# Notebook: Redesigning a Nanobody Against an Acyl Carrier-Related Protein

The target is the peptide maturation system acyl carrier-related protein from Lachnospiraceae, possibly one domain of it.

Target sequence: MEKEAIEKWIEEYIENTIHITVDKKISLLDPRNGMLPRDLLQLYFAVESYFGIKFEERNVIDERFDYLCNMVDAIQEKLKKIRTEINTYE

Starting nanobody, the first template (numbered sequentially along the chain): QVQLVESGGGLVQAGGSLRLSCAASGSTFSDYNMGWYRQAPGKQRELVAVIFGEDIAHYADSVEGRSTISSDNAKNTVYLQLSSLKPEDTAVYYCNAHLIGSLFFSTEGRYWGQGTQVTVSS

Structure prediction before any mutation:
Amino acid sequence: MEKEAIEKWIEEYIENTIHITVDKKISLLDPRNGMLPRDLLQLYFAVESYFGIKFEERNVIDERFDYLCNMVDAIQEKLKKIRTEINTYE
Amino acid sequence: QVQLVESGGGLVQAGGSLRLSCAASGSTFSDYNMGWYRQAPGKQRELVAVIFGEDIAHYADSVEGRSTISSDNAKNTVYLQLSSLKPEDTAVYYCNAHLIGSLFFSTEGRYWGQGTQVTVSS
């Protein structure tokens, strides 16, 4: 349910804001999906902004955003870390 | 600025259920990701649940499967349904609004309610 809801949000963002129809079977990095590098960067920043998370790893787009399912996993992984770090920001 | 008022806390027996409510003042409710945190005596405040928009709920492991966060944008209210309550769920529960676009670890754009006590007896 959490992963499926995140996946749907990403698909809707790509379709409604980037104006590309997502094919989950094709890599987001593959030009056949219609995504340009600037579209991927736009998606990257939109994810960080909406979920309040930060991907600090170098090459995260190439390594974690290659397929929609991997992007969903990367987001969920960051969200799980949030629950353990709350007490330092009051 | 947003103001948050929690309600629905109380005393309940183990295995029971409660529904917490948090009313937000402001027409910009959709600018925030809403959440619930709790703090037990002698412990640090911890995340219970957060909802992104109205669609994406994330839960702490300790309450996953026993809690449901939901929002009603028409009423500017976020809810936390707690079920199968355990004595270790005893805590003050705080509503939180976190401005979209800010980091969870930032104090900017983060607002807290006064808290509502939940006490679970054995």

Every structure and every outcome below is computed, inferred from how confidently a structure prediction model places the two chains together; nothing here has been measured.

## Trial 1: D55L, I100V, L103F

D55L in CDR2 is combined with I100V and L103F in CDR3. Together they are far less likely to bind, by the model, so the template stays as it was. In the template, the binder's Leu103 packs against the target's Lys54, while Asp55 and Ile100 make only marginal contact, with Ala5 and with Ser49 and Tyr50. The variant has no placement the model trusts, so its new contacts can't be read, and the trial can't say which change does the harm.

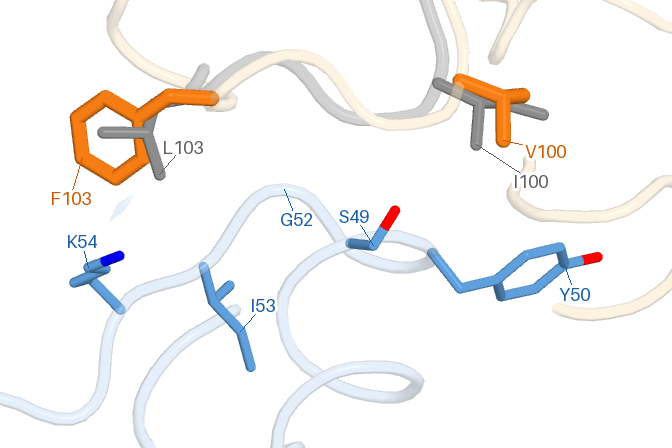
L103F and I100V laid onto the earlier design's pose, near target residues Ser49, Tyr50, Gly52, Ile53 and Lys54; the old side chains are gray, the new ones orange and the target's residues blue. Dashes in these pictures mark polar contacts in a single prediction; only those that persist from model to model count as bonds in the text.

## Trial 2: G53T

G53T, in CDR2, is made alone. It is predicted to impair binding severely, and the template is kept. Gly53 has no side chain, and its backbone hydrogen-bonds to the target's Tyr50. Threonine adds a branched side chain at this close contact, and the model loses its confident placement. A likely reason is that there is little room here for added bulk.

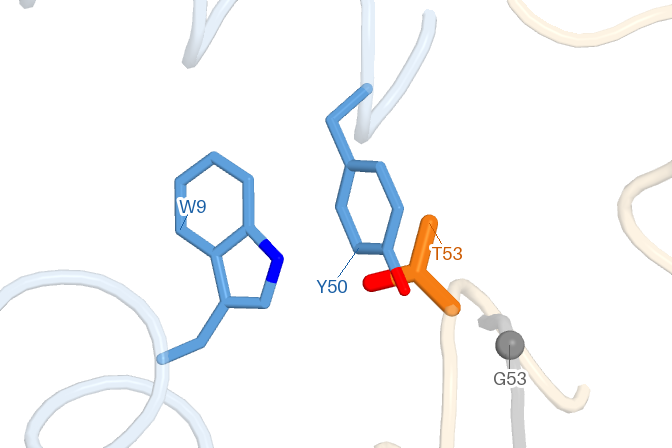
G53T laid onto the earlier design's pose, with target residues Trp9 and Tyr50.

## Trial 3: G53Y, H58F, T107F

Three aromatic residues enter: G53Y and H58F in CDR2, and T107F in CDR3. The combination is far less likely to bind, by the model, and is dropped. The binder's His58 hydrogen-bonds to the target's Glu2 and to the backbone of Leu79, and packs on Glu2, Leu79 and Lys80. Phenylalanine can pack, but its side chain can't hydrogen-bond, which may be part of the cost. Tyr53 puts far more bulk than threonine at a sensitive position. Thr107 has no steady target contact to lose.

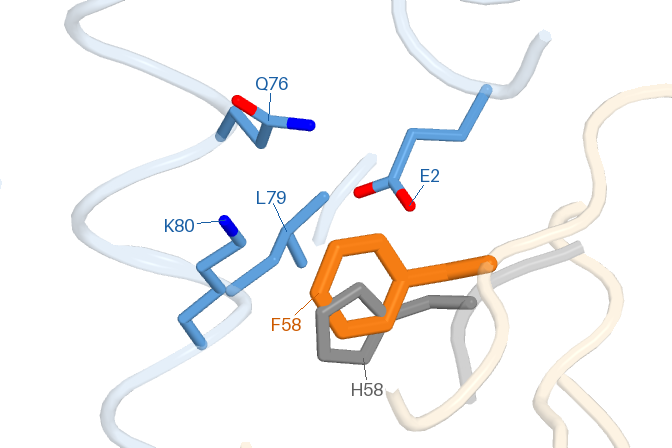
H58F with target residues Glu2, Gln76, Leu79 and Lys80.

## Trial 4: F52V, G101R, F105K

F52V in CDR2 joins G101R and F105K in CDR3. Binding is predicted to suffer badly, and the template does not change. The binder's Phe52 packs on the target's Tyr50, Phe51 and Leu79; Gly101 pairs backbone to backbone with Ser49; Phe105 packs on Ile82, Glu85 and Tyr89. Valine offers a smaller surface and no ring, a plausible loss against such greasy neighbors. Lysine at 105 could in principle attract Glu85, but that does not rescue the set.

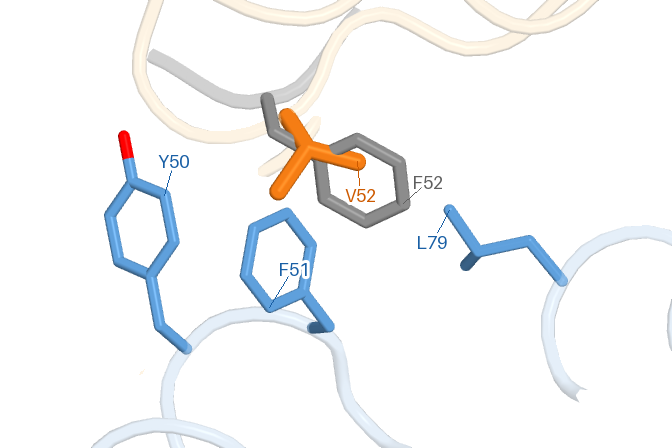
F52V laid onto the earlier design's pose, with target residues Tyr50, Phe51 and Leu79.

## Trial 5: G53R, I100P, S102A

G53R in CDR2 is tried with I100P and S102A in CDR3. This set, too, is far less likely to bind, by the model, and nothing is carried forward. Arginine at 53 replaces the glycine whose backbone bonds to the target's Tyr50, and the single change G53T already points to trouble there. Ile100 and Ser102 have only slight contacts, with Ser49 and Tyr50 and with Gly52. Proline stiffens the backbone, so it may contribute, but the trial doesn't separate the three.

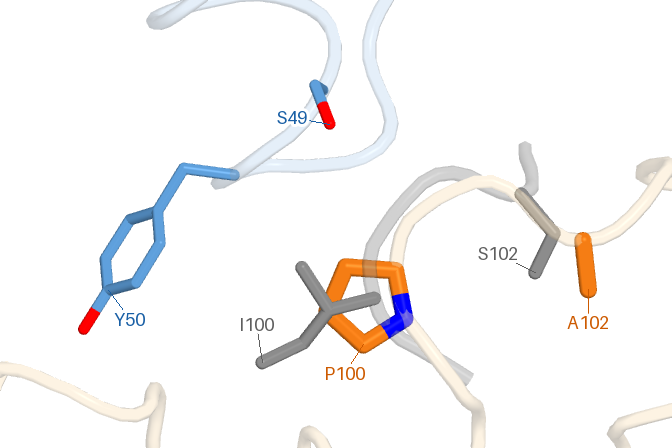
S102A and I100P laid onto the earlier design's pose, with target residues Ser49 and Tyr50.

## Trial 6: I100R

I100R, in CDR3, is made alone. It is more likely to bind, by the model, and Arg100 enters the template. The isoleucine only grazes the target's Ser49 and Tyr50, whereas the arginine packs on Tyr50. Its longer side chain, with a charged end that can sit well against an aromatic ring, probably explains the gain. Nearby, the binder's Leu47 now packs on Ile82, while Phe104 gives up its backbone pairing with Gly52.

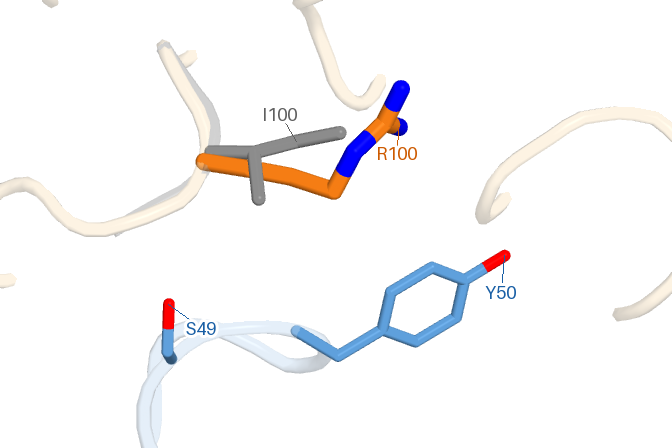
I100R with target residues Ser49 and Tyr50.

## Trial 7: S102Q, L103F, F105G

Three neighbors in CDR3 change at once: S102Q, L103F and F105G. The set is predicted to improve binding, and all three are carried forward. In the current template, none of the original residues holds a steady target contact. Phe103 now packs on the target's Ile53 and Lys54, Gln102 grazes Gly52, and Gly105 lies close to Tyr89. Phe104 recovers its backbone pairing with Gly52, though Gly101 loses its backbone bond to Ser49. Phenylalanine's broad, greasy ring may suit Ile53, but L103F also appears in the failed set of trial 1, so its effect seems to depend on its company.

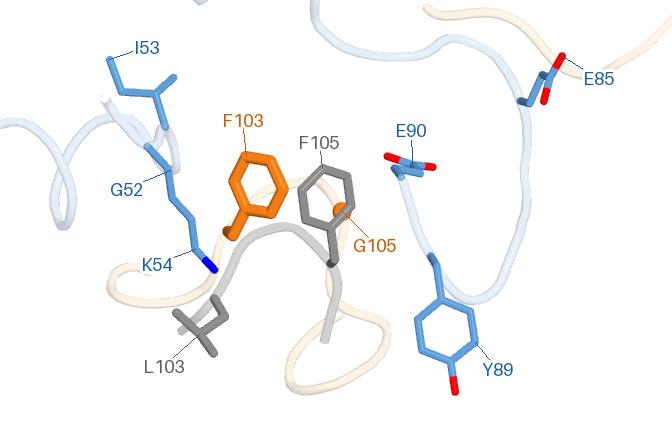
L103F and F105G with target residues Gly52, Ile53, Lys54, Glu85, Tyr89 and Glu90.

## Trial 8: V50I, R100M, F104Y

V50I in CDR2 comes with R100M and F104Y in CDR3. The trio is more likely to bind, by the model, and becomes part of the template. Ile50 packs on the target's Ile82, which valine did not reach steadily; one extra carbon may be enough. Met100 only grazes Ser49 and Tyr50, a weaker contact than arginine's. Tyr104 keeps the packing on Gly52 and Ile82 and the backbone pairing with Gly52, and adds packing on Phe51. Its backbone, not its hydroxyl, also bonds to Asn87. The whole pose shifts, bringing the binder's Arg45 against Glu85 and Tyr37 against Thr84, so the gain can't be assigned to one change.

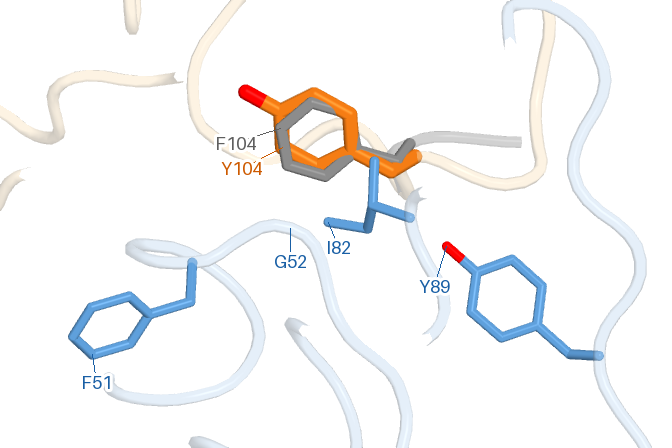
F104Y with target residues Phe51, Gly52, Ile82 and Tyr89.

## Trial 9: G53L, Y59L, R110Y

G53L and Y59L, both in CDR2, are paired with R110Y in CDR3. Binding is predicted to be strongly impaired, and the template holds. Leu53 merely grazes the target's Tyr50, without the backbone hydrogen bond that Gly53 makes. Leu59 loses a marginal contact with Glu2. Arg110 hydrogen-bonds to the backbone of Glu85, and Tyr110 has no steady contact. The pose moves, and the binder's Arg45 loses its pairing, packing and salt bridge with Glu85. New packing by Ile56 on Tyr50 and by Trp112 on Ile86 evidently doesn't compensate.

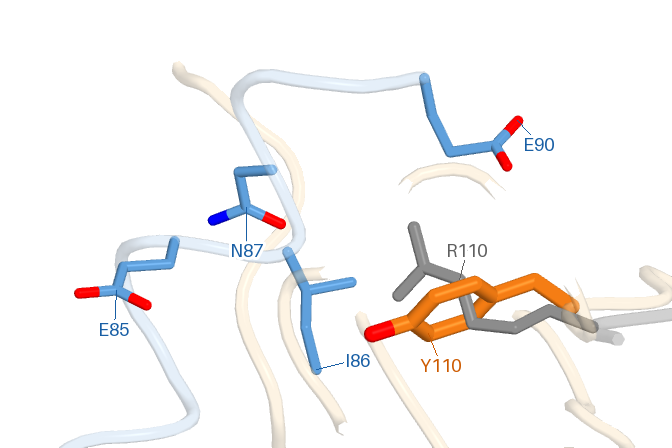
R110Y with target residues Glu85, Ile86, Asn87 and Glu90.

## Trial 10: D55T, F103H, Y104F

D55T in CDR2 accompanies F103H and Y104F in CDR3. The variant is far less likely to bind, by the model, and is set aside. Position 55 grazes the target's Ala5 either way. His103 still packs on Ile53 and Lys54 but loses Tyr89, perhaps because it is smaller and more polar than phenylalanine. Phe104 loses its packing on Phe51 and its backbone bond to Asn87. Arg45 also loses its backbone pairing and packing with Glu85. The losses fit the outcome but can't be divided among the changes.

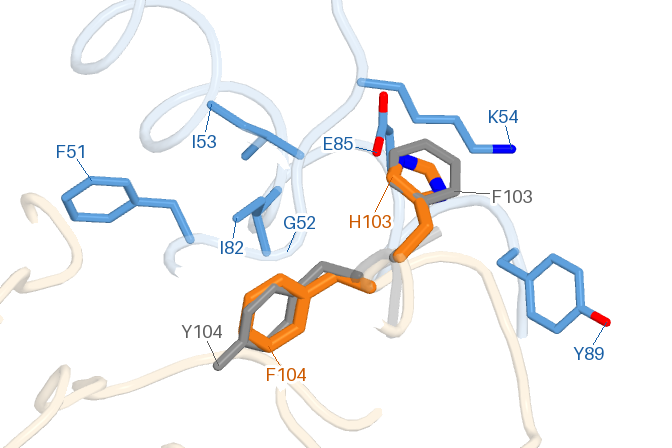
Y104F and F103H with target residues Phe51, Gly52, Ile53, Lys54, Ile82, Glu85 and Tyr89.

## Trial 11: F52M, Y59K, F103M

F52M and Y59K in CDR2 are joined by F103M in CDR3. They are predicted to impair binding greatly, so the template remains. Two aromatic rings go at once: Phe52, packed on the target's Tyr50, Phe51 and Leu79, and Phe103, packed on Ile53, Lys54 and Tyr89. Methionine is greasy but has no ring, which may matter beside these aromatic target residues. Tyr59 only touches Glu2 lightly. No trustworthy placement emerges, so the new contacts stay unknown.

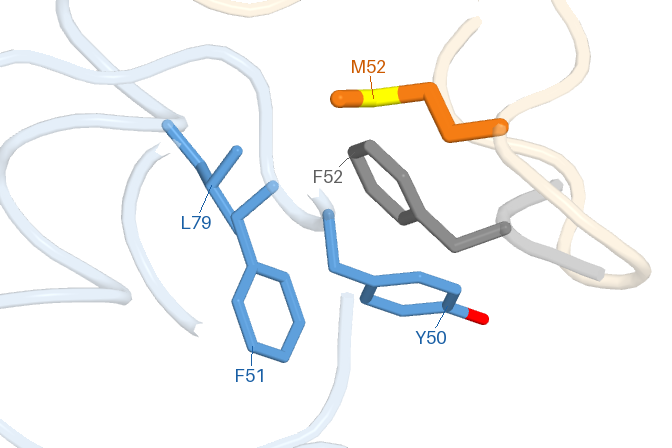
F52M with target residues Tyr50, Phe51 and Leu79.

## Trial 12: A57V

A57V, in CDR2, is made alone. It is less likely to bind, by the model, though the drop is smaller than in the other failures so far, and alanine stays. Residue 57 grazes the target's Glu2 before and after, so its own contact explains nothing. The losses are elsewhere: the backbone bonds from the binder's Gly53 to Tyr50 and from Tyr104 to Asn87. Valine's extra bulk may disturb the loop indirectly.

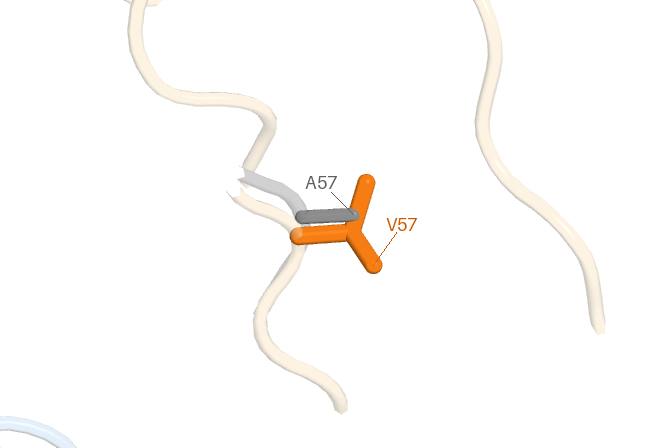
A57V, where no target residue is close enough to be drawn.

## Trial 13: I56S

I56S, in CDR2, is made alone. Predicted binding falls sharply, and the template keeps its isoleucine. Ile56 packs on the target's Ala5, Ile6, Trp9 and Phe51, a largely greasy pocket. Serine is small and polar, so it probably leaves that surface poorly covered. With this one change, the model can no longer place the binder with confidence.

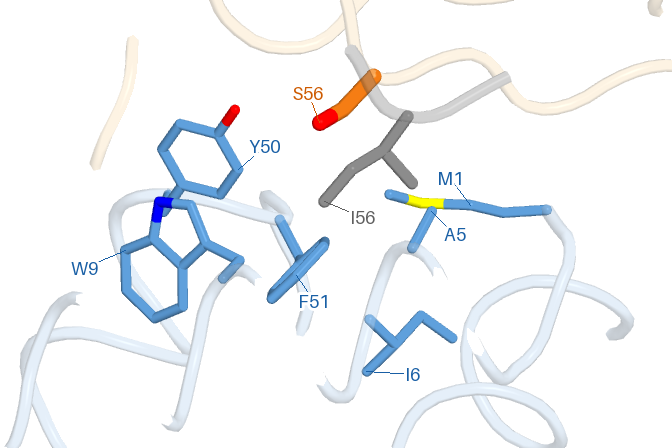
I56S with target residues Met1, Ala5, Ile6, Trp9, Tyr50 and Phe51.

## Trial 14: G53W, I56F, G105F

G53W and I56F in CDR2 are combined with G105F in CDR3. The result is far less likely to bind, by the model, and none of it is kept. Trp53 puts a very large side chain where glycine's backbone meets the target's Tyr50. Phe56 stays greasy but is larger than the isoleucine packed among Ala5, Ile6, Trp9 and Phe51. Phe105 returns a ring where glycine only grazes Asn87 and Tyr89. Excess bulk is a reasonable suspicion, with the share of each change unresolved.

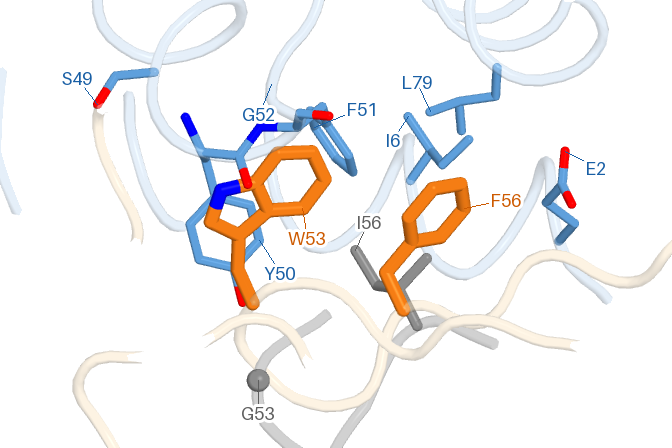
I56F and G53W laid onto the earlier design's pose, with target residues Glu2, Ile6, Ser49, Tyr50, Phe51, Gly52 and Leu79.

## Trial 15: N33I, F103M, Y104L

N33I in CDR1 joins F103M and Y104L in CDR3. Binding is predicted to be much poorer, and the template is unchanged. The side chain of Asn33 hydrogen-bonds to the backbone of the target's Tyr50, which isoleucine can't do. Met103 and Leu104 also remove two rings, one packed on Ile53, Lys54 and Tyr89, the other on Phe51, Gly52 and Ile82. Any of these losses could contribute.

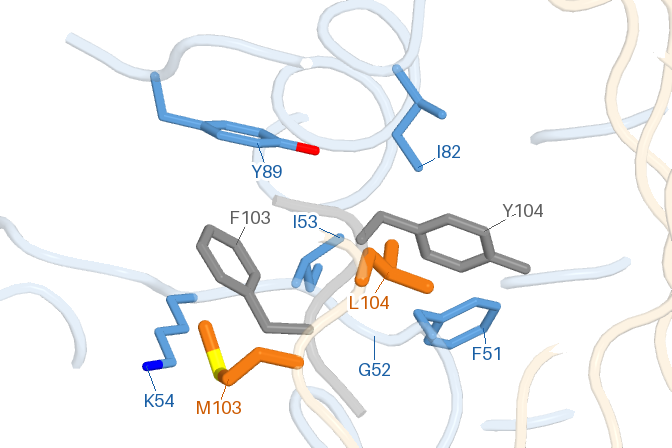
Y104L and F103M laid onto the earlier design's pose, with target residues Phe51, Gly52, Ile53, Lys54, Ile82 and Tyr89.

## Trial 16: Y104Q

Y104Q, in CDR3, is made alone. It is far less likely to bind, by the model, and tyrosine stays. Gln104 keeps the backbone pairing with the target's Gly52 and the packing on Gly52 and Ile82, but loses Phe51 and the backbone bond to Asn87. Glutamine is polar but lacks a ring, which may explain the lost packing. The binder's Tyr37, Leu47 and Arg110 also lose contacts, with Thr84, Arg83 and Glu85.

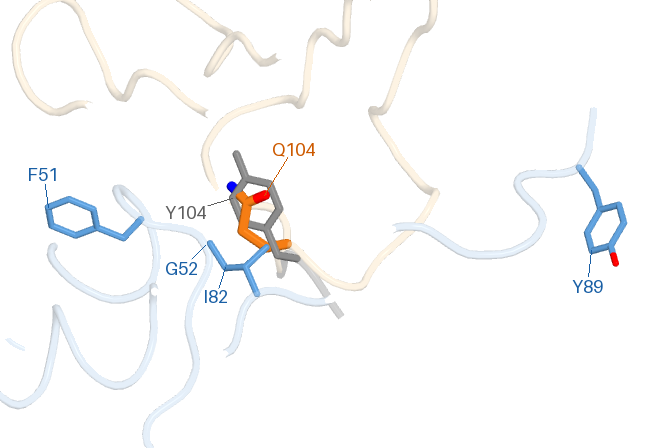
Y104Q with target residues Phe51, Gly52, Ile82 and Tyr89.

## The final design

The best design is the template set in trial 8. It differs from the start by V50I, I100M (by way of arginine), S102Q, L103F, F104Y and F105G, and is far more likely to bind than the start, by the model.

Final sequence: QVQLVESGGGLVQAGGSLRLSCAASGSTFSDYNMGWYRQAPGKQRELVAIIFGEDIAHYADSVEGRSTISSDNAKNTVYLQLSSLKPEDTAVYYCNAHLMGQFYGSTEGRYWGQGTQVTVSS

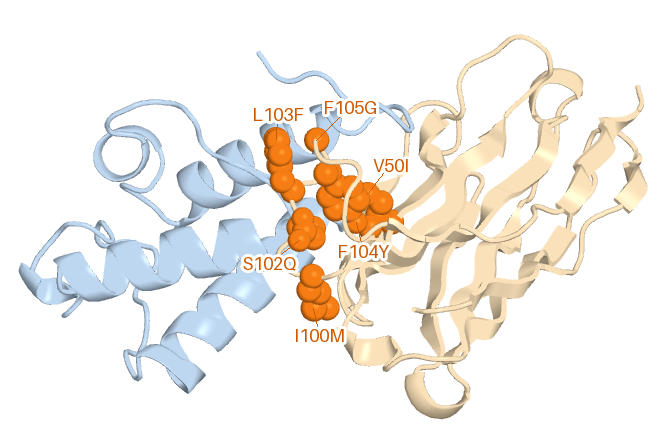
The whole final complex, with the target in pale blue, the binder in pale orange and the side chains that differ from the start as orange spheres.

## What this target wants from a binder

The predictions favor a greasy CDR2 with one bare spot. Position 56 needs a greasy side chain of about isoleucine's size for Ala5, Ile6, Trp9 and Phe51: serine alone fails badly, while phenylalanine fails only in company. Position 53 should stay glycine, since threonine alone is heavily penalized and every larger replacement sits in a failed set. Phe52 and His58 look worth keeping for Tyr50, Phe51 and Leu79, and for Glu2 and Leu79, though neither was tested alone. Alanine at 57 is preferred to valine. Isoleucine at 50 is promising against Ile82.

In CDR3, position 104 favors tyrosine in the final setting; glutamine alone is much worse, and phenylalanine and leucine fail only within sets. An aromatic ring at 103 suits Ile53, Lys54 and Tyr89 once its surroundings fit. Position 100 accepts long, flexible side chains: arginine helps alone, and methionine succeeds with partners. Glycine works at 105 alongside the other CDR3 changes.

At the edges, Asn33 and Arg110 offer side-chain hydrogen bonds to the backbones of Tyr50 and Glu85, and Arg45 adds a charge match with Glu85. Keeping them is sensible, though their individual worth is unproven. Above all, the predictions warn against bulk at 53, polarity at 56 and the loss of the ring at 104.